Designing a nanobody against UPF0102 protein HUU47_08950

Target, UPF0102 protein HUU47_08950 from Bacteroidota: MTEKSITGKKGEEAAVEYLIKKGYQIISTNKRFGKAEIDIIAKKDTEIVFVEVKTRTSDFFGFPEEFVTDKKIEMMSKAAEQFIEQNSSFTEIRFDIISVIFKNDKYQITHIEDAFTP

Starting nanobody, numbered sequentially along the chain: QVQLQQSGGGLVQAGGSLRLSCAASGRPLDIAAVGWFRQAPGKEREFVGGIILLLNKITYADSVRGRFTISRDDAKATVYLQMNSLKPEDTAVYYCATSTRASGIESPGSYDIWGQGTQVTVSS

A model of the two together, with the target as the first chain:
């Protein structure tokens, strides 16, 4: 397991813990839809929230490689369509980004709600 | 906590150009969106354009599309508004603002921290 893979897994675990503390119900993690994978699917109130977790290493606005690409947005949108087809009782969806920063041996979380629309 | 420092602005003739700057300090990573707004005398604050930082997605009001350009310098935690082909009706106090949310970017109510404002005056 590479250092990047281990760091990403710890970042996703931190994001799950954050969401639970904020009152979200975790539906699944690392859910696959074909080749696409959704990091976290959660529910709060009447919304199903599809979450992309980004582990970041700096305090700046961010490096270009940390951006969520149009391709990633398309993949997440298709996965959400498939999820809704399989779970027709859910009618409201939201796409979030959780940014996880490892700083001073602690995880710092920034939760960006409604990060994009399909 | 985020603080915003605006710079730029001033008096320019119609057809001219100005560049406004909005520099963030404190906790710039908490910023999801930066919006530019303007307020002319006797009018409500109106959306000019905005950027969702992690998506690098830029939106402009129809009245400025094609004339104004938003750009960023990530190392300086700064967002710019380049205003070209200025018209007298662009005269206003311009504000930058930041939000921890990426939704509702066209609404002033979606923004938490506001810059101090800078006057832009376009003479005919």

All structures and outcomes here are computed predictions, judged at the binding interface, and none is a measurement.

Mutant 1. We change the nanobody's proline 28 to threonine and leucine 29 to glycine in CDR1, and leucine 55 to alanine in CDR2. Their original contacts are unknown, because the starting design cannot be placed reliably on the target. Binding-wise, this variant is predicted to be essentially unchanged. Its position is just as uncertain, so the starting design remains our reference, the design each mutant is built from and compared with.

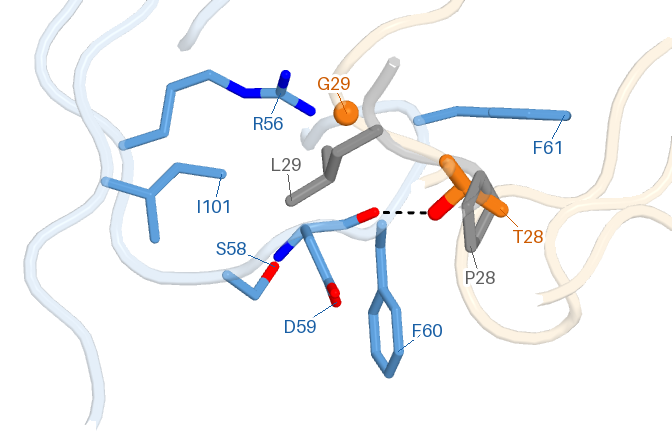
Leucine 29 to glycine and proline 28 to threonine near target Asp59 and Phe61, with old side chains gray, new ones orange and target residues blue. Each close-up shows one of several predicted models, with close polar atoms joined by dashes; the text follows the consensus of the predictions, so the two can differ.

Mutant 2. Leucine 29, which has no dependable contacts, goes to phenylalanine alone. As a result, predicted affinity toward the target is gained, and this becomes the reference. The nanobody now settles into place, with Phe29 against target Arg56, Asp59, Ser99, Val100, Ile101, Gln108, Ile109 and Thr110, and a backbone hydrogen bond to Asp59. A broad ring probably anchors CDR1 on this surface better than leucine can.

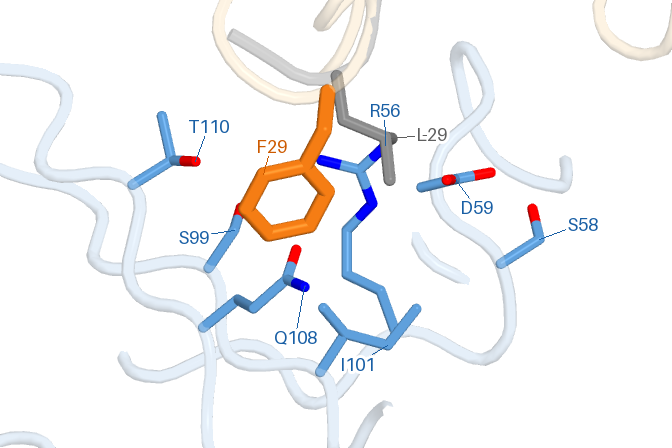
Leucine 29 to phenylalanine, among target Arg56, Asp59, Ile101 and Thr110.

Mutant 3. Phenylalanine 29 returns to leucine, alongside leucine 53 to arginine in CDR2 and threonine 100 to valine in CDR3. Besides the ring's wide contacts, Leu53 rests on target Phe61, and Thr100 grazes target His111 and Ile112. The computed outcome is no real change in binding, and the reference stays. Leu29 touches only target Asp59. Arg53 hydrogen-bonds to the Phe61 backbone but sits near the target's like-charged Arg56, while binder Ser103 gains a bond to target Asp114. Gains and losses may cancel.

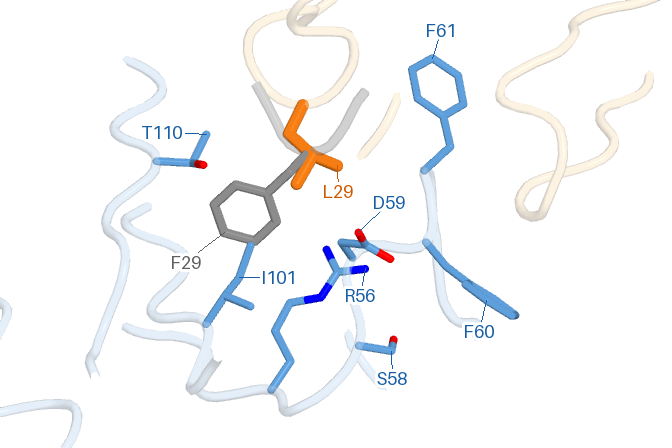
Phenylalanine 29 to leucine, near target Arg56, Asp59 and Ile101.

Mutant 4. Next come leucine 54 to tyrosine in CDR2 and threonine 100 to lysine. Leu54 lies against target Arg56 and Ile112 and pairs its backbone with Val68, while Thr100 makes only glancing contact. In the model, binding is improved, and both mutations join the reference. Tyr54 keeps the backbone pairing, packs against target Ile97, Ile112 and Ala115, and hydrogen-bonds to the Ala115 backbone. Lys100 just brushes Ile112, so tyrosine looks the likelier contributor, though this pair cannot separate them.

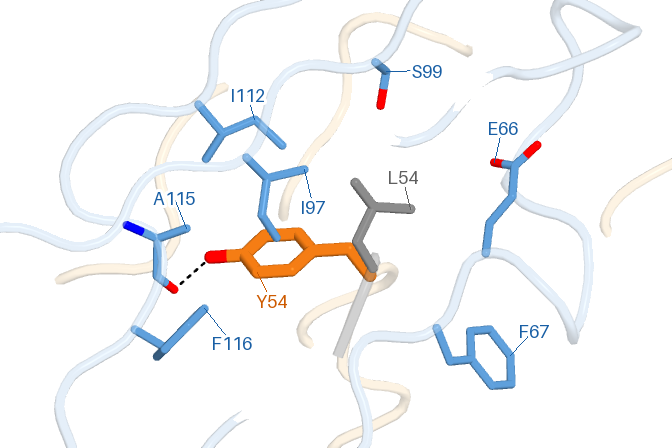
Leucine 54 to tyrosine, beside target Ile97, Ile112 and Ala115.

Mutant 5. Tyrosine 54 to phenylalanine removes only the hydroxyl from the side chain that reaches target Ala115. Predicted affinity is lost as a result, and we keep tyrosine. Phe54 still meets target Ile97 and Ile112 and pairs with Val68, but both the packing and the hydrogen bond at Ala115 disappear. This suggests the site rewards a hydrophobic ring with a polar tip.

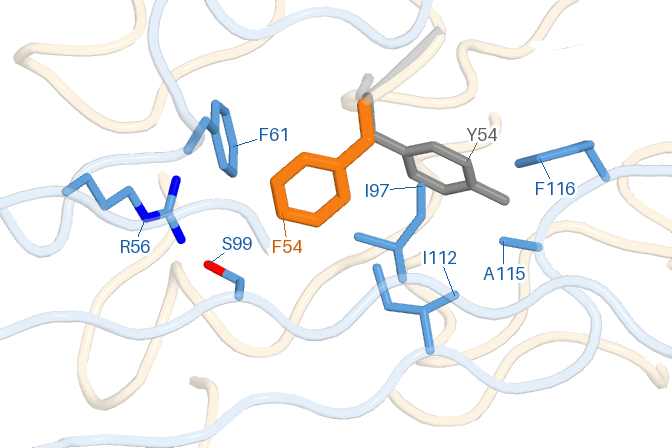
Tyrosine 54 to phenylalanine, with target Ile97, Ile112 and Ala115.

Mutant 6. We combine phenylalanine 29 to leucine, isoleucine 31 to valine and leucine 55 to lysine. Phe29 touches target Asp59 and Ile101, Ile31 in CDR1 touches Phe61, and Leu55 touches Val68. The expected outcome is a large loss of binding, so none is kept. The nanobody no longer has a reliable placement. Shrinking two hydrophobic contacts while putting a charge on a third may be too much at once.

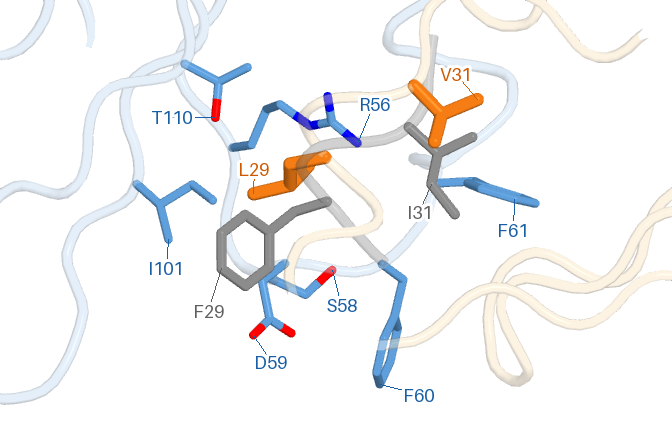
Phenylalanine 29 to leucine and isoleucine 31 to valine, near target Asp59, Phe61 and Ile101.

Mutant 7. Tyrosine 54 to asparagine puts a short polar side chain where the ring meets target Ile97, Ile112 and Ala115. For binding, the variant is predicted to be impaired, and the reference holds. The model cannot settle on a binding position. Asparagine can form hydrogen bonds, but it presumably lacks the reach and hydrophobic surface this site needs.

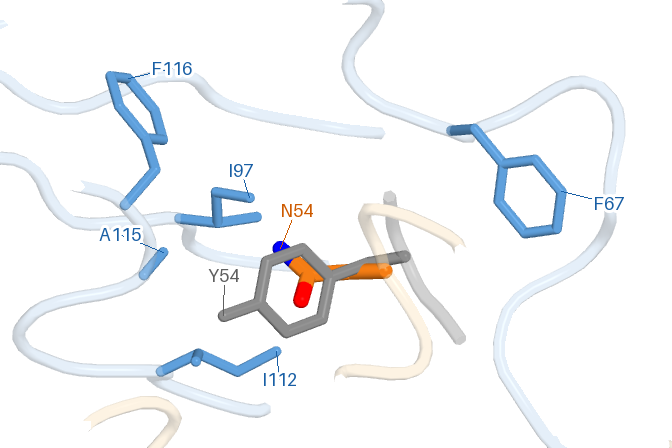
Tyrosine 54 to asparagine, near target Ile97, Ile112 and Ala115.

Mutant 8. Aspartate 30 to glutamine in CDR1 accompanies tyrosine 54 to leucine. Asp30 hydrogen-bonds to target Thr110, and Tyr54 spans target Ile97, Ile112 and Ala115. With these mutations, computed affinity falls, and both are dropped. Gln30 only skims Thr110, while Leu54 retains just Ile97 and the Val68 pairing. Binder Phe29 picks up extra packing, which apparently does not make up for the lost hydrogen bonds.

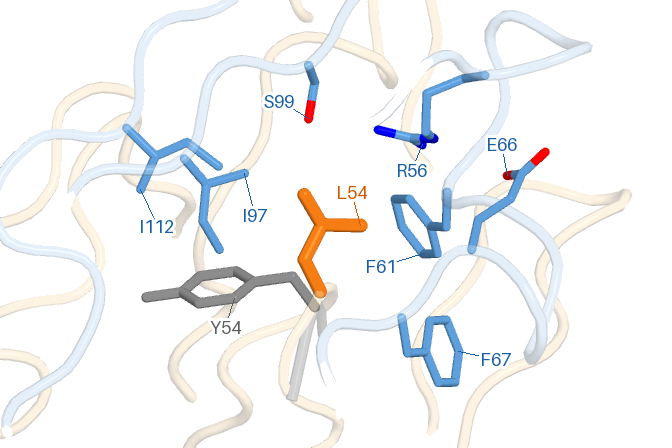
Tyrosine 54 to leucine, with target Arg56, Ile97 and Ile112.

Mutant 9. Proline 28 goes to threonine, and serine 110 in CDR3 goes to proline. Pro28 leans on target Phe61, while the binder's Ser110 has no lasting contact. The modelled outcome is binding much as before, leaving the reference in place. Thr28 meets the same target ring and Pro110 stays clear of the interface, which fits a neutral result, although binder Asp74 loses a backbone bond to Phe61.

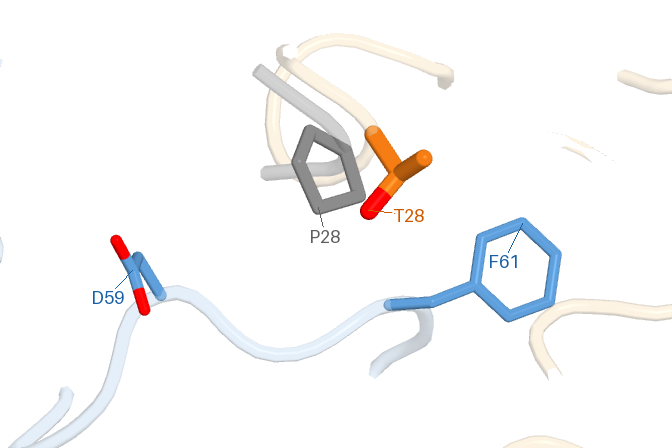
Proline 28 to threonine, beside target Asp59 and Phe61.

Mutant 10. We try phenylalanine 29 to tyrosine, with alanine 102 to glycine and glycine 104 to arginine in CDR3. Phe29 sits on target Asp59 and Ile101, Ala102 grazes Ala115, and Gly104 makes no consistent contact. Predicted binding is improved, and all three enter the reference. Tyr29 keeps that packing and adds both contact and a hydrogen bond with target Gln108, though its backbone bond to Asp59 goes. Neither CDR3 replacement steadily touches the target. The hydroxyl is a plausible explanation, but changes in loop shape could also contribute.

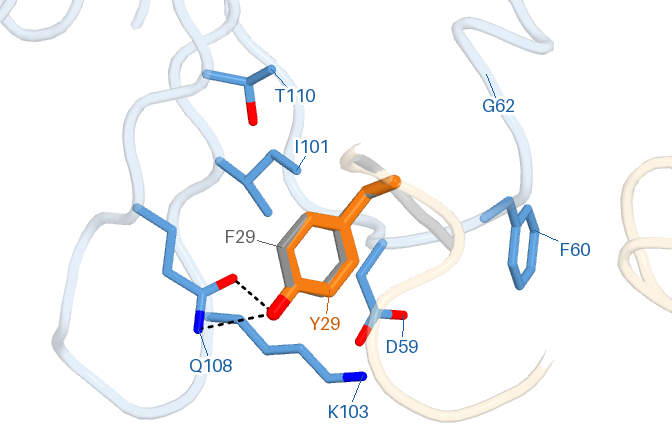
Phenylalanine 29 to tyrosine, among target Asp59, Ile101 and Gln108.

Mutant 11. Tyrosine 54 goes to leucine, this time alone. In the current reference its ring touches target Phe63 as well as Ile97, Ile112 and Ala115. The mutation is predicted to cost affinity, so tyrosine stays. Leu54 keeps the Val68 pairing but packs only against target Arg56 and Ile112, with no bond to Ala115, and binder Ile31 loses target Phe61. This strengthens the case that tyrosine contributed to mutant 4's result.

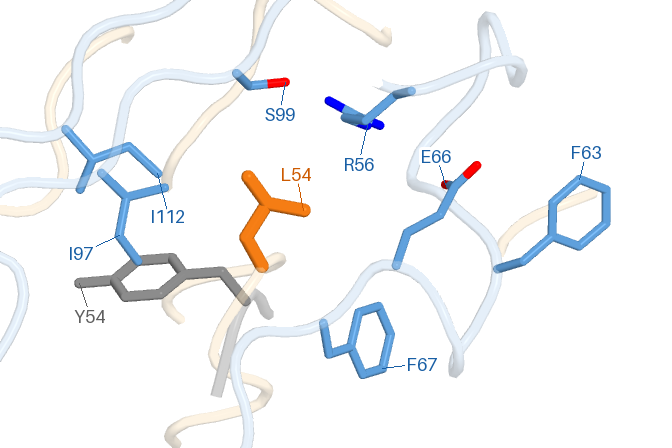
Tyrosine 54 to leucine, near target Arg56, Phe63, Ile97 and Ile112.

Mutant 12. Three CDR2 neighbors change: leucine 53 to valine, tyrosine 54 to isoleucine and leucine 55 to lysine. Leu53 touches target Phe61 and Gly62, Tyr54 occupies its site by Ala115, and Leu55 touches Val68. The predicted outcome is weaker binding, and the reference is retained. Val53 meets target Phe61 and Phe63, and Lys55 shifts to Ile73. Ile54 keeps only Phe63 and the Val68 pairing, so the emptied tyrosine site is a likely cause.

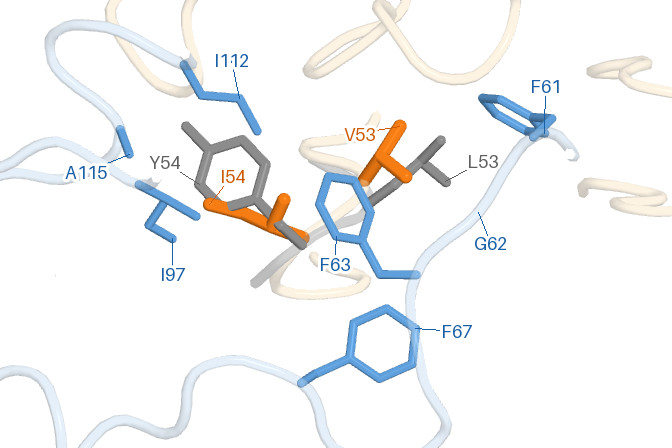
Tyrosine 54 to isoleucine and leucine 53 to valine, with target Phe61, Phe63 and Ile97.

Mutant 13. We change tyrosine 29 to isoleucine, aspartate 30 to glutamine and tyrosine 54 to arginine. The original side chains hydrogen-bond to target Gln108, Thr110 and the Ala115 backbone, respectively. Binding is expected to be severely impaired, and the mutant is set aside. No dependable placement remains. Both rings are gone and a charge replaces one in a largely hydrophobic site, though the individual effects cannot be separated.

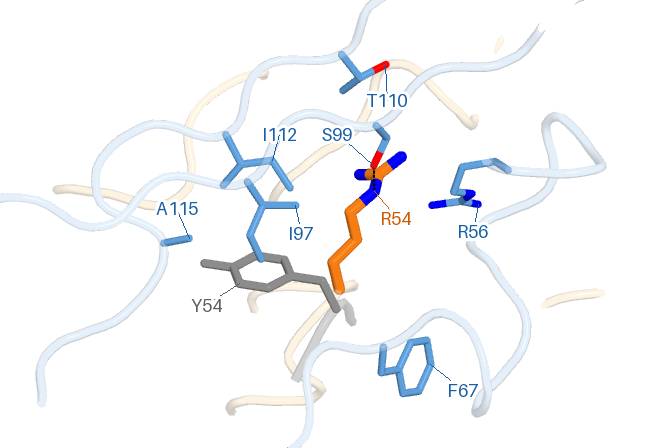
Tyrosine 54 to arginine, near target Arg56, Ile97 and Ile112.

Mutant 14. The same positions, with the same starting contacts, now take tyrosine 29 to lysine, aspartate 30 to serine and tyrosine 54 to isoleucine. As a result, much predicted affinity is lost, and the reference stands. Lys29 still bonds to target Gln108 but leaves Ile101, Ser30 scarcely reaches Thr110, and Ile54 misses Ile112 and Ala115. New CDR3 bonds to target Asp114 do not compensate. Hydrogen bonds seem a poor substitute for the rings' packing.

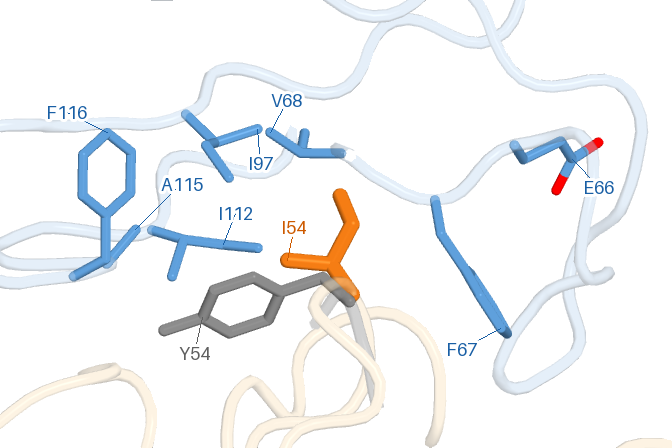
Tyrosine 54 to isoleucine, beside target Val68, Ile97 and Ala115.

Mutant 15. This one carries aspartate 30 to tyrosine, isoleucine 31 to leucine and, in CDR2, asparagine 56 to threonine. The old residues contact target Thr110, Phe61 and Phe67, respectively. The computed outcome is a steep loss of binding, and nothing is carried forward. The nanobody's position becomes uncertain even with Tyr29 and Tyr54 present. A bulky ring may not fit where Asp30 bonds, but either other mutation could be responsible.

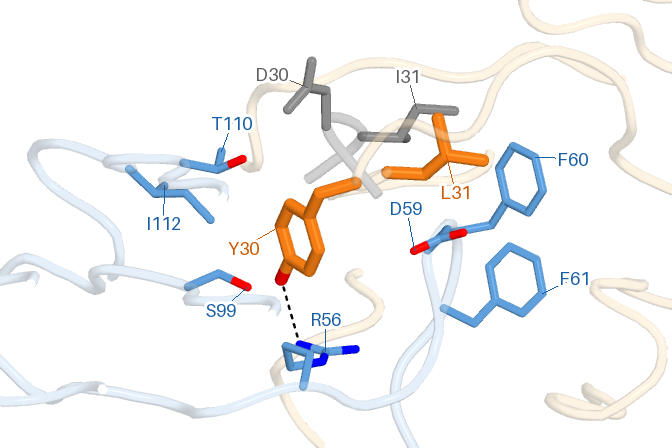
Aspartate 30 to tyrosine and isoleucine 31 to leucine, near target Phe61 and Thr110.

Mutant 16. Proline 28 to threonine comes with alanine 33 to valine in CDR1 and aspartate 112 to isoleucine in CDR3. Only Pro28 has a steady contact, with target Phe61. Binding-wise, the variant is predicted to be greatly improved, and it becomes the reference. Thr28 still touches Phe61, and the other two replacements stay off the target. Elsewhere, binder Leu53 gains target Phe63, Lys100 gains target Thr110, and framework Arg72 bonds to the backbone of target Gly62. The mutated residues' own contacts do not explain the gain, which may come from repositioned loops.

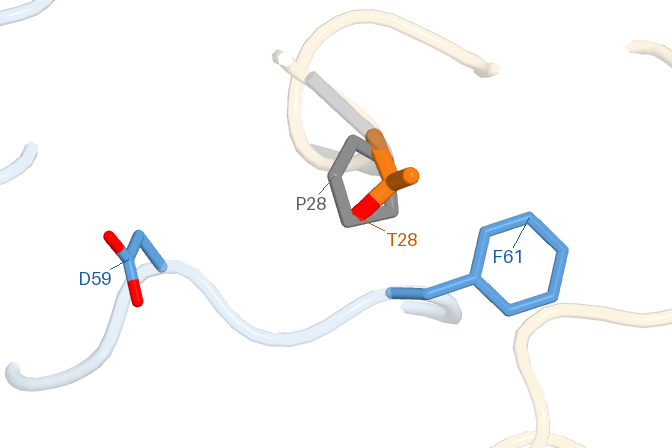
Proline 28 to threonine, next to target Asp59 and Phe61.

Mutant 17. We make tyrosine 29 to glycine, alanine 32 to glycine and glycine 102 to alanine. In this reference, Tyr29 packs against target Asp59, Ile101 and Gln108, Ala32 in CDR1 meets target Ile112, and Gly102 forms backbone bonds with Glu113 and Asp114. Predicted affinity drops sharply as a result, and the reference is kept. All three replacements make only faint contact. Binder Lys100 also loses its backbone bond to target Glu113, and Arg101 its salt bridge there. CDR1 packing and CDR3 pairing appear to weaken together.

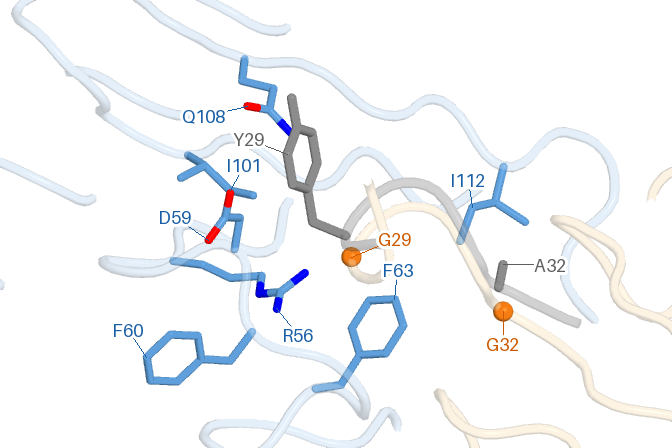
Tyrosine 29 to glycine and alanine 32 to glycine, near target Asp59, Ile101 and Ile112.

The best design overall is mutant 16, which has a confidently modelled interface and is predicted to bind far better than the start. It carries Thr28, Tyr29, Val33, Tyr54, Lys100, Gly102, Arg104 and Ile112.

Final nanobody: QVQLQQSGGGLVQAGGSLRLSCAASGRTYDIAVVGWFRQAPGKEREFVGGIILYLNKITYADSVRGRFTISRDDAKATVYLQMNSLKPEDTAVYYCATSKRGSRIESPGSYIIWGQGTQVTVSS

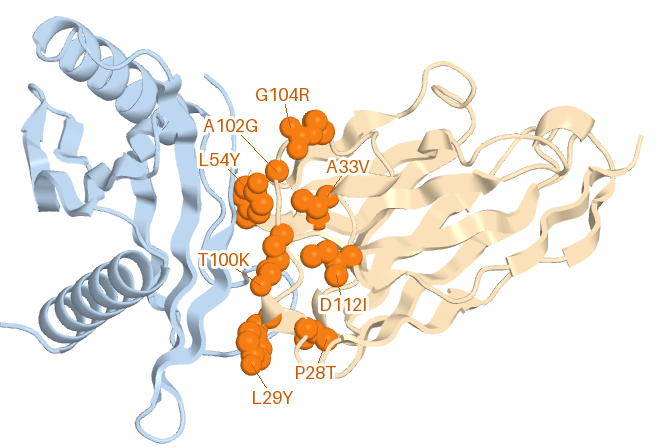
The final complex, with the target pale blue, the nanobody pale orange and side chains that differ from the start shown as orange spheres.

So what does this target want? The predictions favor two aromatic anchors. The clearest is tyrosine at binder position 54, packing against target Phe63, Ile97, Ile112 and Ala115, bonding to the Ala115 backbone and pairing its own backbone with Val68. Phenylalanine, leucine and asparagine each do worse there as single mutations. The other is a ring at position 29, over target Asp59 and Ile101. Phenylalanine alone beats leucine, and tyrosine also reaches Gln108, although its hydrogen bond there does not persist in the final model.

Around these anchors, the predictions favor keeping binder Asp30 for its bond to target Thr110, and hydrophobic Ile31, Leu53 and Leu55 against target Phe61, Phe63 and Val68, with Asn56 beside Phe67. In CDR3, binder residues 100 to 103 make backbone bonds to target Glu113 and Asp114, with glycine at 102 and a positive Arg101 bridging both acids. These preferences are less certain, since none is tested alone.

The models argue against replacing either ring with a small or charged side chain, and against disturbing several neighboring contacts at once. They also favor exploring residues off the interface, since the mutant that adds Val33 and Ile112 brings a large predicted gain without either touching the target.